Engineer: Which target are we binding, and which sequence do we start from?

Analyst: The target is a phosducin domain-containing protein from Ogataea, possibly only one domain of it. The binder is a nanobody, a single antibody domain that reaches its target mainly through three loops, CDR1, CDR2 and CDR3. Both chains are numbered sequentially from their first residue, so these are not standard antibody numbers.
Target sequence: MSDSESLRELEDEMDDYLVQYREQRMEELAKEVRHAKNAQDAYQEITDEGELMRKTTGTRNVVIFFHNPEFQTCKLVDQALRELASKYYDTHFYKIEALNAPFLAVKLQIKVLPCVLTYKDGVETGRVVGLQGLIQGTDLASFKTQSLENLLLRRGVLKHRVSDMKY
Starting binder, our first template: QVQLQESGGGLVQAGGSLRLSCAASGSSISNYNVGWYRQAPGKQRELVAAILTNGKAKYANSVKGRFTISRDNAANTVYLQMNSLKPEDTAVYYCNVEVWREYYGYEQYWGQGTQVTVSS

Here is the predicted structure of the unmutated complex.
């Protein structure tokens, strides 16, 4: 009587016997193509803070960027997150202007922009306040996307995919 | 620099209404998000309503359907219409404008506050 039931797992198993290795490889490629097409929309600006809460509830890996588009420090982080969103398909990247999120900014105590929050399964796992740990002293030119990437990887909100690994 | 002055507080019976005003000077109120906060004795100051520069209004769940924030740019004033008042609405009400500054962070400019007392 009990149903075994990850529907996702059942679909992966239903056609194993059909054939084999040709079709499995085509399905894997098609899945990669769908993920690549979705990457064009992977980094979303949300203008309503209620919508942001609804989109992020229950989502496994989320990065949320509170920003002001006129700030140079925010432009640096925005560009870096856009690069990372194109690379890490399994993580959901959102940004919201702090001015569009007065209640979230108060509730989450956002005091400095840029502010990048990381969530796993609805629980905050960390935050990057300003450019702390991302530049040398006050030198904005020392900012590197890789520094942010490494921090997010350490937080577990980003994960390397096996197909993207070199060495 | 913007300066803010609240008015319209007072004593009212539960179920009653009050209209608070936040008159701005030194700058146009339309340049800012404007918030109404309240602080009851022994509690943290909380945001209850905000009106954004684009005119969108937002409310805390505790006041939705009872409070209405609005802006009159010609009078350089923001209002908070408070209906169906409850004793737990008793607090000092503050209006504020908020400014995000690169490198200095979040800055707020507050009025002096106006007392609202709701008797049962």
């Amino acid at each position: 009587m009990s149903d075994s039931e990850s529907l996702r797992e059942l679909e992966d198993e239903m056609d194993d016997y059909l054939v084999q290795y040709r079709e499995q490889r085509m399905e894997e490629l098609a899945k990669e193509v769908r993920h690549a097409k979705n990457a064009q929309d992977a980094y979303q600006e949300i203008t309503d803070e209620g919508e942001l809460m609804r989109k992020t509830t229950g989502t496994r890996n989320v990065v949320i960027f509170f920003h002001n588009p006129e700030f140079q420090t925010c432009k640096l982080v925005d560009q870096a997150l856009r690069e990372l969103a194109s690379k890490y398909y399994d993580t959901h990247f959102y940004k919201i202007e702090a001015l569009n999120a007065p209640f979230l900014a108060v509730k989450l105590q956002i005091k400095v922009l840029p502010c990048v929050l990381t969530y796993k399964d609805g629980v905050e796992t960390g935050r990057v306040v300003g450019l702390q740990g991302l530049i040398q002293g006050t030198d904005l030119a020392s900012f590197k996307t890789q520094s942010l990437e490494n921090l997010l990887l350490r937080r577990g909100v980003l994960k390397h995919r096996v197909s993207d690994m070199k060495y | 620099q913007v300066q803010l002055q609240e008015s319209g507080g007072g004593l009212v019976q539960a179920g009653g209404s009050l209209r608070l005003s936040c008159a701005a000077s030194g700058s146009s109120i339309s340049n800012y998000n404007v918030g109404w906060y309240r602080q009851a004795p022994g509690k943290q100051r909380e945001l209850v309503a905000a009106i954004l520069t684009n005119g969108k209004a937002k409310y805390a769940n505790s006041v939705k359907g009872r409070f209405t924030i609005s802006r009159d740019n010609a009078a350089n004033t923001v209002y908070l219409q408070m209906n169906s008042l409850k004793p737990e609405d008793t607090a000092v009400y503050y209006c504020n404008v908020e400014v995000w500054r690169e490198y200095y962070g979040y800055e707020q400019y507050w009025g002096q506050g106006t007392q609202v007392t709701v008797s049962s």

Engineer: How does that starting design sit, and how far can we trust the picture?

Analyst: Structures and outcomes alike are computed; no experiment has checked them, and whether any of these designs really binds is unknown. In the model, CDR3 lies along a largely nonpolar patch. The binder's Trp100 touches target Phe71, Ala98, Leu99, Ile110, Lys111, Val112 and Leu113. Beside it, the binder's Glu102 contacts Phe71 and hydrogen-bonds to Thr73 and to the backbone of Gln72 and Thr73. Binder Tyr103 rests on Thr73, and Tyr106 contacts Lys111 while sharing a backbone-to-backbone hydrogen bond with it. In CDR1, binder Asn33 hydrogen-bonds to the backbone of Leu99. Around CDR2, binder Leu47, Ala50, Leu52 and Ala60 cover target Pro102 and Phe103, while Lys56 and Lys58 form salt bridges with acidic target residues: both with Asp48, and Lys58 also with Glu49.

Engineer: Start with CDR1. Categorise N33F: affinity-enhancing, affinity-reducing, or affinity-neutral.

Analyst: Affinity-reducing, by a large predicted margin, so the template stays as it is. Asn33 had a hydrogen bond to the backbone of target Leu99. Phe cannot make that side-chain bond and is much bulkier, which may be what hurts. The model places this variant too uncertainly to say what replaces the lost contact.

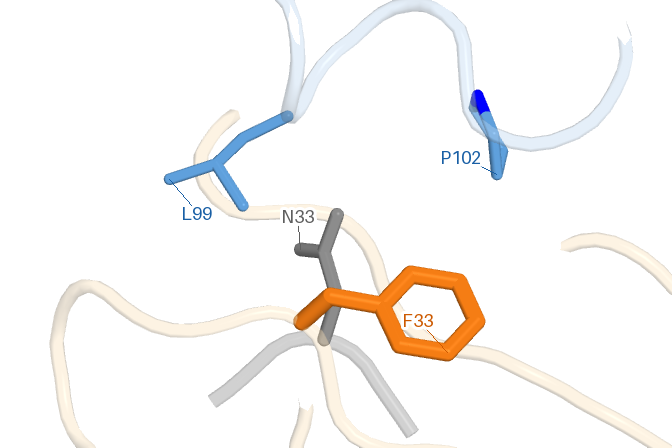
N33F in close-up, with the old side chain in gray, the new one in orange and target Leu99 and Pro102 in blue. Only one of the repeated predictions is pictured each time, with dashes for its possible hydrogen bonds; the text counts only contacts that most of the models share.

Engineer: Now CDR2. Is it true, as my colleague thinks, that the A57G variant binds the target more poorly than the template?

Analyst: No, it is predicted to bind more strongly, and G57 joins the template. Neither Ala57 nor Gly57 has a lasting contact with the target, so the contacts don't explain the gain. Glycine gives a backbone more freedom, and an effect on the shape of the loop is possible, but that is only an inference.

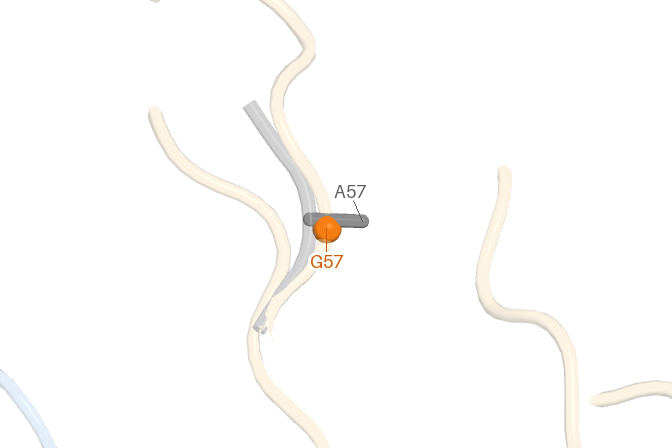
A57G in close-up, the old binder laid onto the new pose, with no target residue close enough to be drawn.

Engineer: On that template, I'd like to know whether L52I + K56R + Y59W + Y106D improves affinity. Three of the substitutions are in CDR2 and the fourth is in CDR3.

Analyst: No, affinity is predicted to drop sharply, and the template is kept. Before the change, binder Leu52 touched target Pro102, Lys56 paired with Asp48, Tyr59 only grazed Phe103, and Tyr106 lay against Lys111. The variant has no reliable modelled placement, so the fate of those contacts is unknown. L52I and K56R are mild changes in chemistry, whereas Y106D swaps a large aromatic for a small acid. Still, nothing here separates the four.

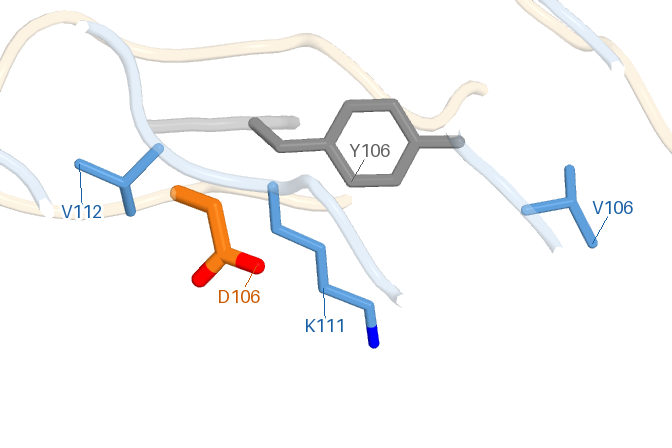
Y106D in close-up, with target Val106, Lys111 and Val112.

Engineer: Two CDR3 substitutions next: does W100Y + Y106A render the binder less effective at binding the target?

Analyst: No, more effective, according to the prediction, and both substitutions enter the template. Tyr100 keeps Trp100's contacts with target Phe71, Ala98, Leu99, Lys111 and Leu113. It gives up Val112 and trades its packing against Ile110 for a hydrogen bond to that residue's backbone. Ala106 keeps both the contact with Lys111 and the backbone-to-backbone bond, and binder Asn33 now also touches Leu99. A plausible reason is that tyrosine is aromatic like tryptophan but adds a hydroxyl suited to polar contact. The pair was changed together, so the credit is shared.

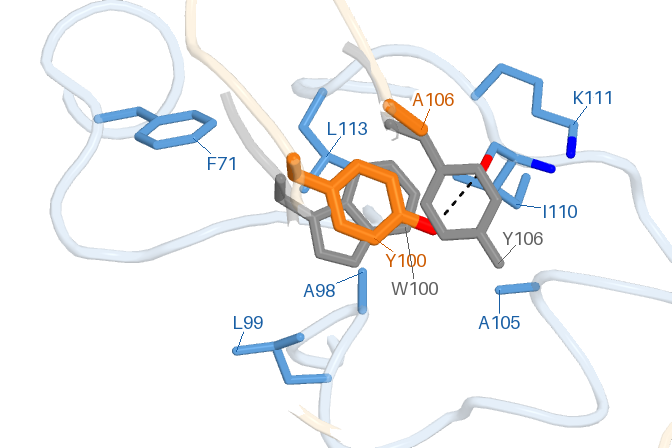
W100Y and Y106A in close-up, with target Phe71, Ala98, Leu99, Ala105, Ile110, Lys111 and Leu113.

Engineer: What is the expected binding outcome of N31I + N33V + E98L + Y104R, two substitutions in CDR1 and two in CDR3?

Analyst: Probably improved binding, so all four are carried forward. Val33 loses Asn33's hydrogen bond to the backbone of target Leu99 but still rests on that residue. Leu98 comes within marginal reach of Leu99, where Glu98 had no lasting contact. Positions 31 and 104 have none before or after, and binder Leu52 gains a contact with Asn100. More nonpolar surface near Leu99 may help, although the four effects cannot be separated.

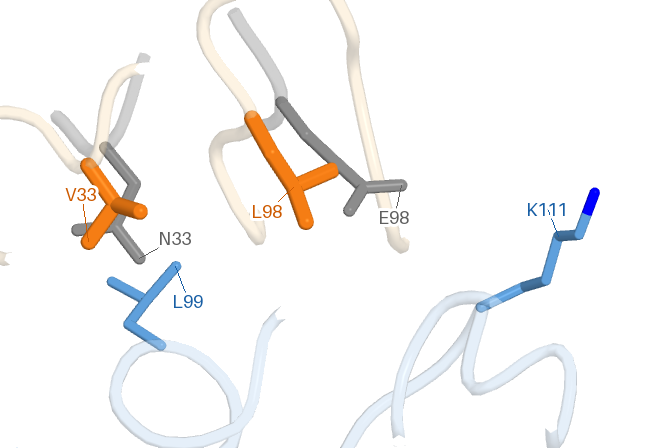
N33V and E98L in close-up, with target Leu99 and Lys111.

Engineer: With Val33 now in the template, good or bad for binding: V33F + Y59I, in CDR1 and CDR2?

Analyst: Bad, on the prediction, and the template holds. Phe33 keeps the contact with target Leu99 and adds Pro102, while Ile59 grazes Phe103 just as Tyr59 did. Elsewhere, binder Lys58 gains a hydrogen bond to the backbone of Asn100, but Lys56 and Lys58 both lose their salt bridges with Asp48, and Leu52 loses Asn100. The larger Phe may disturb its surroundings, though Y59I could share the blame.

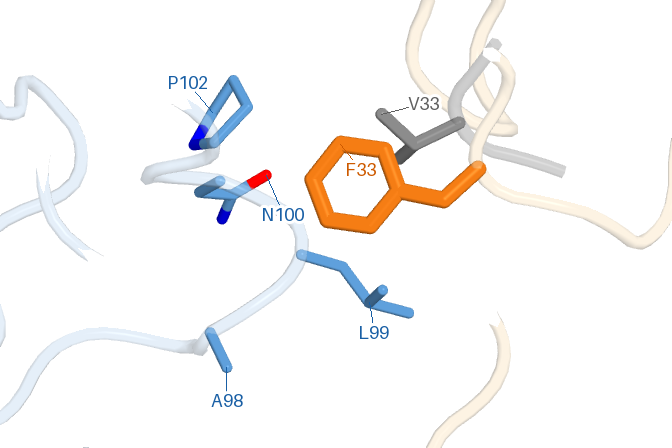
V33F in close-up, with target Ala98, Leu99, Asn100 and Pro102.

Engineer: Categorise K58E + Y103Q, in CDR2 and CDR3: affinity-enhancing, affinity-reducing, or affinity-neutral.

Analyst: Affinity-neutral, as predicted, so neither substitution is adopted. That is surprising. Lys58 had salt bridges with target Asp48 and Glu49, whereas Glu58 puts a negative charge near those two acids. It still touches Glu49 and Phe103 but no longer Pro102. Gln103 also loses Tyr103's contact with Thr73. The contacts would suggest a loss, and they don't explain why none is predicted.

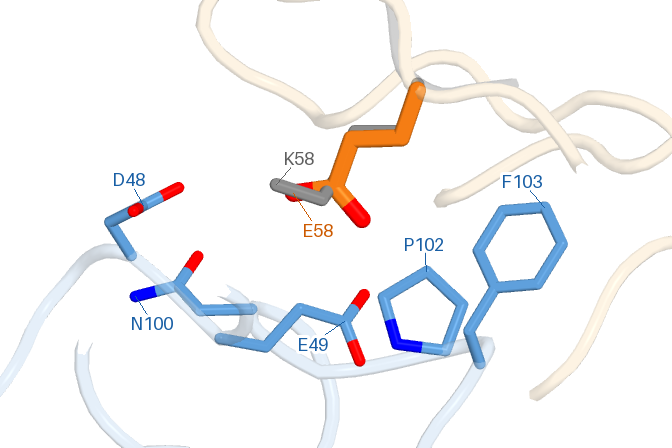
K58E in close-up, with target Asp48, Glu49, Asn100, Pro102 and Phe103.

Engineer: Stay in CDR3. Is it true, as my colleague thinks, that the E102L variant binds the target more poorly than the template?

Analyst: Yes, your colleague is right as far as the prediction goes: the loss is large, and Glu102 stays. In the template, that residue contacts target Phe71 and Thr73, and hydrogen-bonds to Thr73's side chain and to the backbone of Gln72 and Thr73. Leu is of moderate size but has no polar group to make those bonds, which is the likely reason. The variant's own placement is too uncertain to read contacts from.

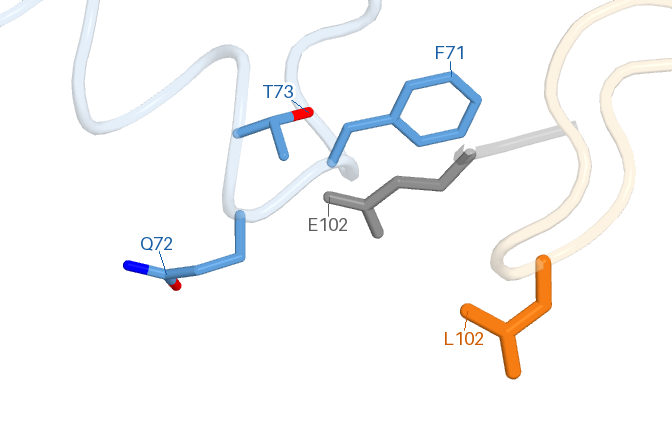
E102L in close-up, the variant laid onto the earlier design's pose, with target Phe71, Gln72 and Thr73.

Engineer: Please tell me whether V33I + L52Y + Y100R + G105S improves affinity. That is one substitution in each of CDR1 and CDR2, and two in CDR3.

Analyst: No, affinity is predicted to fall heavily, and the template is unchanged. The template's Val33 touches target Leu99, Leu52 touches Asn100 and Pro102, and Gly105 sits at the edge of Lys111 and Val112. Tyr100 fills the nonpolar patch and hydrogen-bonds to the backbone of Ile110. No trustworthy pose shows what the new residues do. A positively charged Arg100 seems poorly suited to a nonpolar patch that also holds Lys111, but any of the four could contribute.

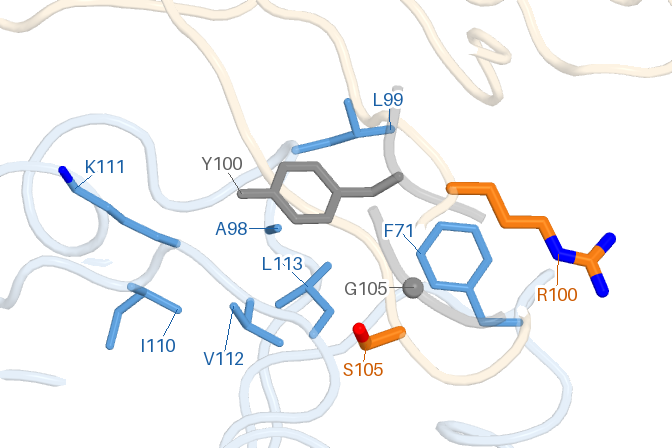
Y100R and G105S in close-up, with target Phe71, Ala98, Leu99, Ile110, Lys111, Val112 and Leu113.

Engineer: Back to position 102 with a charged residue. Does E102K render the binder less effective at binding the target?

Analyst: Yes, less effective, by a plain predicted margin, so Glu102 remains. Lys102 keeps only the contact with target Phe71; all the hydrogen bonds to Gln72 and Thr73 are gone. Binder Tyr103 also lets go of Thr73, and Lys56 and Lys58 lose their salt bridges with Asp48. As with E102L, the simplest inference is that this spot needs the acid's particular hydrogen bonding, which a longer, oppositely charged side chain doesn't reproduce.

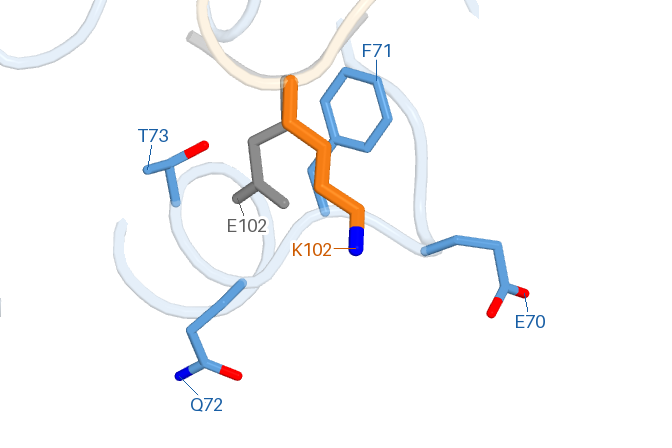
E102K in close-up, with target Glu70, Phe71, Gln72 and Thr73.

Engineer: What is the expected binding outcome of A106Y, which puts the starting residue back into the current CDR3?

Analyst: Probably diminished binding, so Ala106 stays. Both residues contact target Lys111 and keep the backbone-to-backbone hydrogen bond with it, so the listed contacts don't separate them. The smaller side chain may simply fit better here. Because this substitution stands alone, it supports Ala106 as a real contributor to the earlier gain made alongside W100Y, at least in the current template.

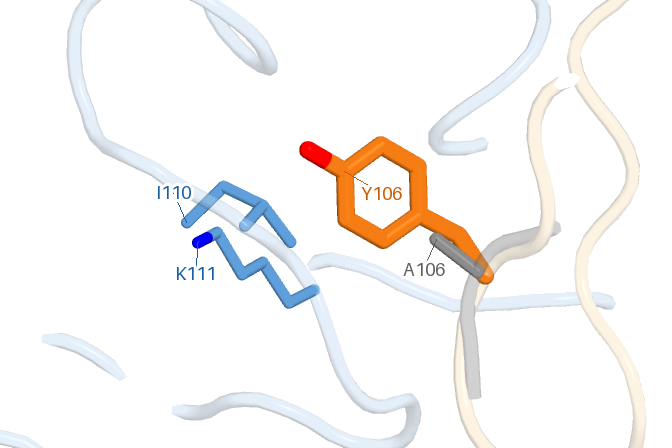
A106Y in close-up, with target Ile110 and Lys111.

Engineer: Good or bad for binding: Y59G + L98V, in CDR2 and CDR3?

Analyst: Neither good nor bad, by the prediction, and the template keeps Tyr59 and Leu98. Gly59 still skims target Phe103, and Val98 is as marginal against Leu99 as Leu98 was. Binder Lys58 loses its contact with Pro102, at no evident cost. Side chains that touch so little probably have little to lose.

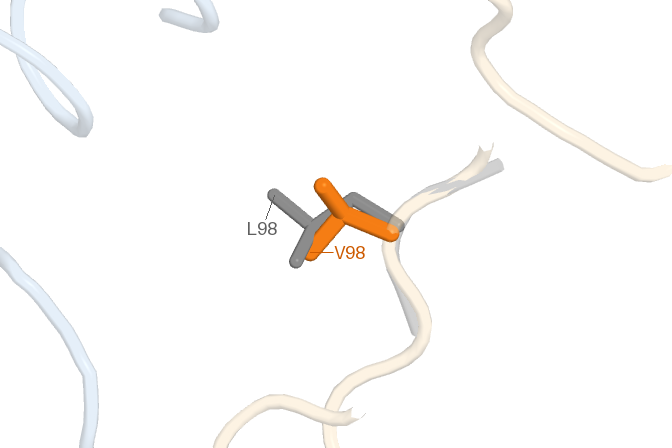
L98V in close-up, with no target residue close enough to be drawn.

Engineer: Categorise Y59D + Y100M, again in CDR2 and CDR3: affinity-enhancing, affinity-reducing, or affinity-neutral.

Analyst: Affinity-reducing, the model predicts, and the template stands. Met100 holds on to target Leu99 and Leu113 but loses Phe71, Ala98, Lys111 and the hydrogen bond to the backbone of Ile110. Asp59 remains at the fringe of Phe103. Binder Lys58 gains a hydrogen bond to the backbone of Asn100 but loses contact with Glu49, and both Lys56 and Lys58 lose their salt bridges with Asp48. Met is nonpolar but neither aromatic nor able to replace tyrosine's hydroxyl, a likely factor, though Y59D may also matter.

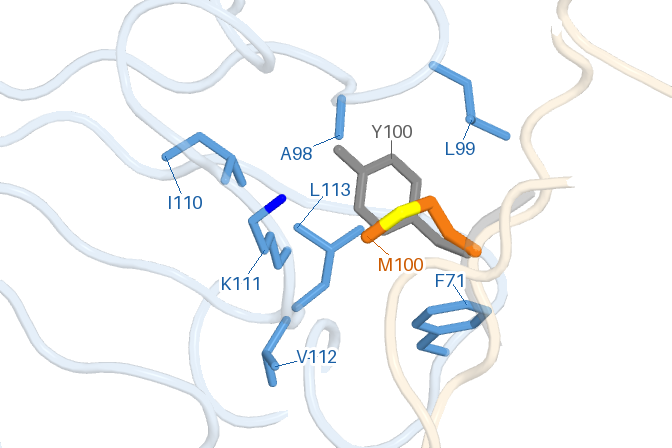
Y100M in close-up, with target Phe71, Ala98, Leu99, Ile110, Lys111, Val112 and Leu113.

Engineer: Is it true, as my colleague thinks, that the L52Y + Y59K + R101V + E102A variant binds the target more poorly than the template? Two of these are in CDR2 and two in CDR3.

Analyst: Yes, your colleague is right: a large loss is predicted, and the template is retained. The binder settles in a different pose. Tyr52 leaves Asn100 and Pro102 for target Glu70 and Leu99, with a hydrogen bond to Glu97. Lys59 and Val101 have no lasting contact, and Ala102 makes only slight contact with Thr73 and Leu140. Losing Glu102's hydrogen bonds probably loosens the original arrangement, in keeping with the other changes at 102, but four substitutions at once leave the blame unassigned.

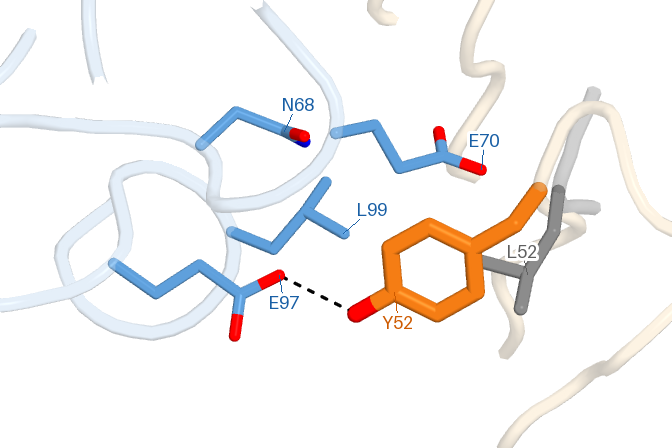
L52Y in close-up, the old binder laid onto the new pose, with target Asn68, Glu70, Glu97 and Leu99.

Engineer: I'd also like to know whether L98V + R101K, both in CDR3, improves affinity.

Analyst: No, affinity is predicted to hold steady, and the template is not replaced. Val98 remains marginal to target Leu99, and Lys101 brushes Phe71 much as Arg101 did. Both swaps are conservative, one nonpolar for nonpolar and the other positive for positive, which fits the lack of change.

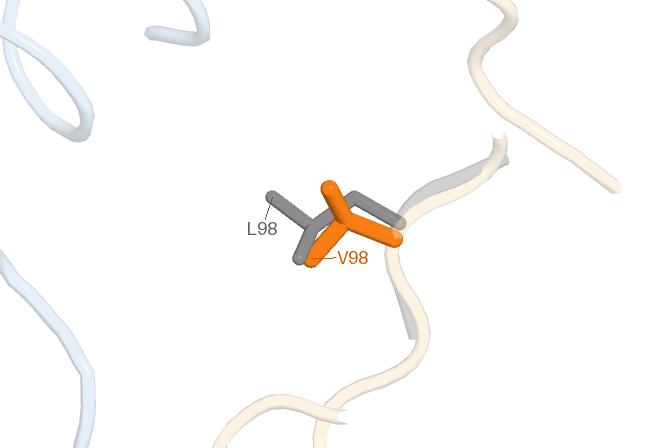
L98V in close-up, with no target residue close enough to be drawn.

Engineer: Does V33Y + R101W, in CDR1 and CDR3, render the binder less effective at binding the target?

Analyst: Yes, less effective, on the prediction, so Val33 and Arg101 stay. Tyr33 keeps target Leu99 and adds Pro102, yet that extra contact brings no predicted benefit, just as with V33F + Y59I. Trp101 still only brushes Phe71. A bulky aromatic at 33 may crowd this region, but R101W was changed too and cannot be cleared.

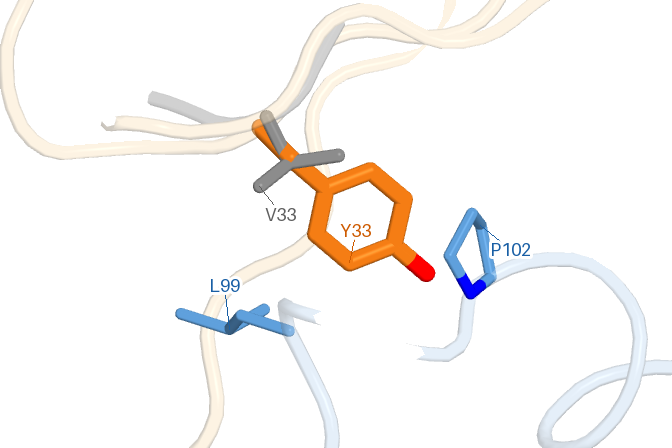
V33Y in close-up, with target Leu99 and Pro102.

Engineer: What is the expected binding outcome of Y59F + R101N, in CDR2 and CDR3?

Analyst: Probably unchanged binding, and the template is kept. Phe59 and Asn101 stay at the edges of target Phe103 and Phe71, as their predecessors did. Binder Lys58 loses Pro102 and Tyr103 loses Thr73, apparently without a net penalty. Neither position seems to depend strongly on the group removed, whether tyrosine's hydroxyl or arginine's charge.

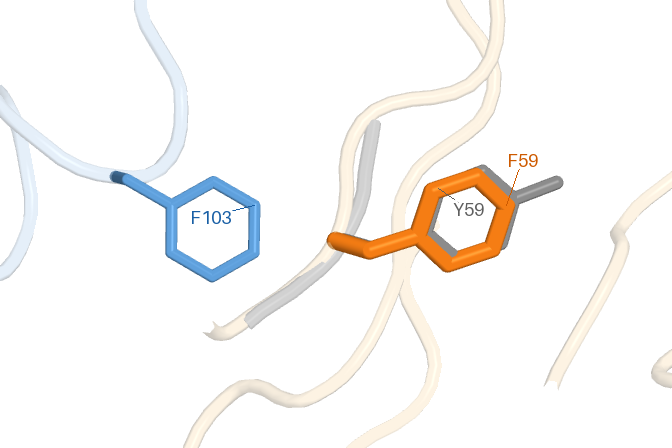
Y59F in close-up, with target Phe103.

Engineer: And Y59F alone: good or bad for binding?

Analyst: Neither good nor bad, as predicted, and Tyr59 stays. Phe59 skims target Phe103 as before, and binder Lys58 again loses Pro102. With nothing else changed, this suggests that tyrosine's hydroxyl is dispensable at 59.

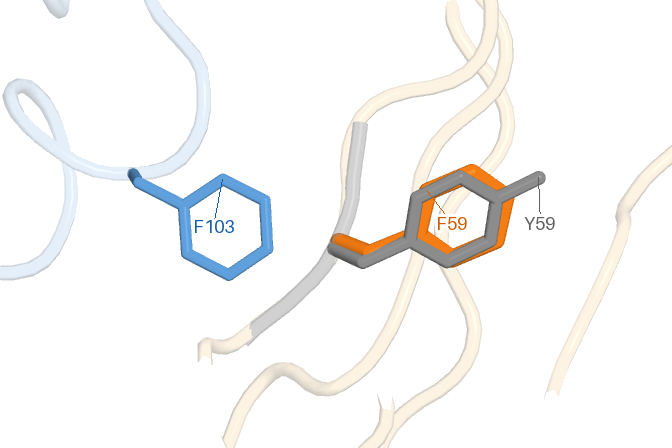
Y59F in close-up, with target Phe103.

Engineer: Which design comes out on top overall?

Analyst: The template formed by A57G, then W100Y + Y106A, then N31I + N33V + E98L + Y104R. It is predicted to bind far better than the starting design, and its modelled interface is confident.
Best design: QVQLQESGGGLVQAGGSLRLSCAASGSSISIYVVGWYRQAPGKQRELVAAILTNGKGKYANSVKGRFTISRDNAANTVYLQMNSLKPEDTAVYYCNVLVYREYRGAEQYWGQGTQVTVSS

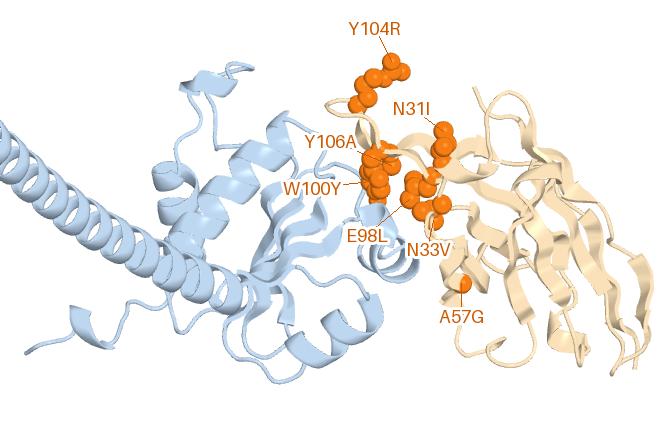
The whole final complex, with the target in pale blue, the binder in pale orange and the side chains that differ from the start as orange spheres.

Engineer: So what does this target want from a binder?

Analyst: The predictions favor Glu at binder position 102 above all. It hydrogen-bonds around target Gln72 and Thr73, and both Leu and Lys, each tried alone, are predicted to weaken binding. At 100, they favor an aromatic that fills the patch around target Phe71, Leu99 and Leu113. Tyr, which also bonds to the backbone of Ile110, arrived in an improved pair, while Met and Arg appeared only in weaker combinations.

At 106, small Ala is favored over Tyr beside target Lys111, and that comparison is clean. At 33, compact Val suits the space by Leu99. Phe did badly alone in the starting design, and Phe and Tyr both sat in weaker pairs later, so avoid large aromatics there. Ile33 appeared only in a failed group of four, which settles little.

Around target Pro102 and Phe103, keep the nonpolar cover from binder Leu47, Ala50, Leu52 and Ala60. Tyr52 featured only in variants with large predicted losses, always with other changes. Lys56 and Lys58 suit acidic Asp48 and Glu49 on charge grounds, but the neutral result for K58E + Y103Q warns against treating Lys58's salt bridges as essential.

Gly57 is favored without a contact to explain it. Positions 59, 98 and 101 look more forgiving: Phe59 is neutral alone, and Val98, Lys101 and Asn101 are neutral in pairs. That tolerance has limits, since Asp59, Ile59 and Trp101 each occur in a weaker pair whose cause is unresolved. The broader lesson is to protect the few side chains doing specific work, and not to assume that more contact means better binding.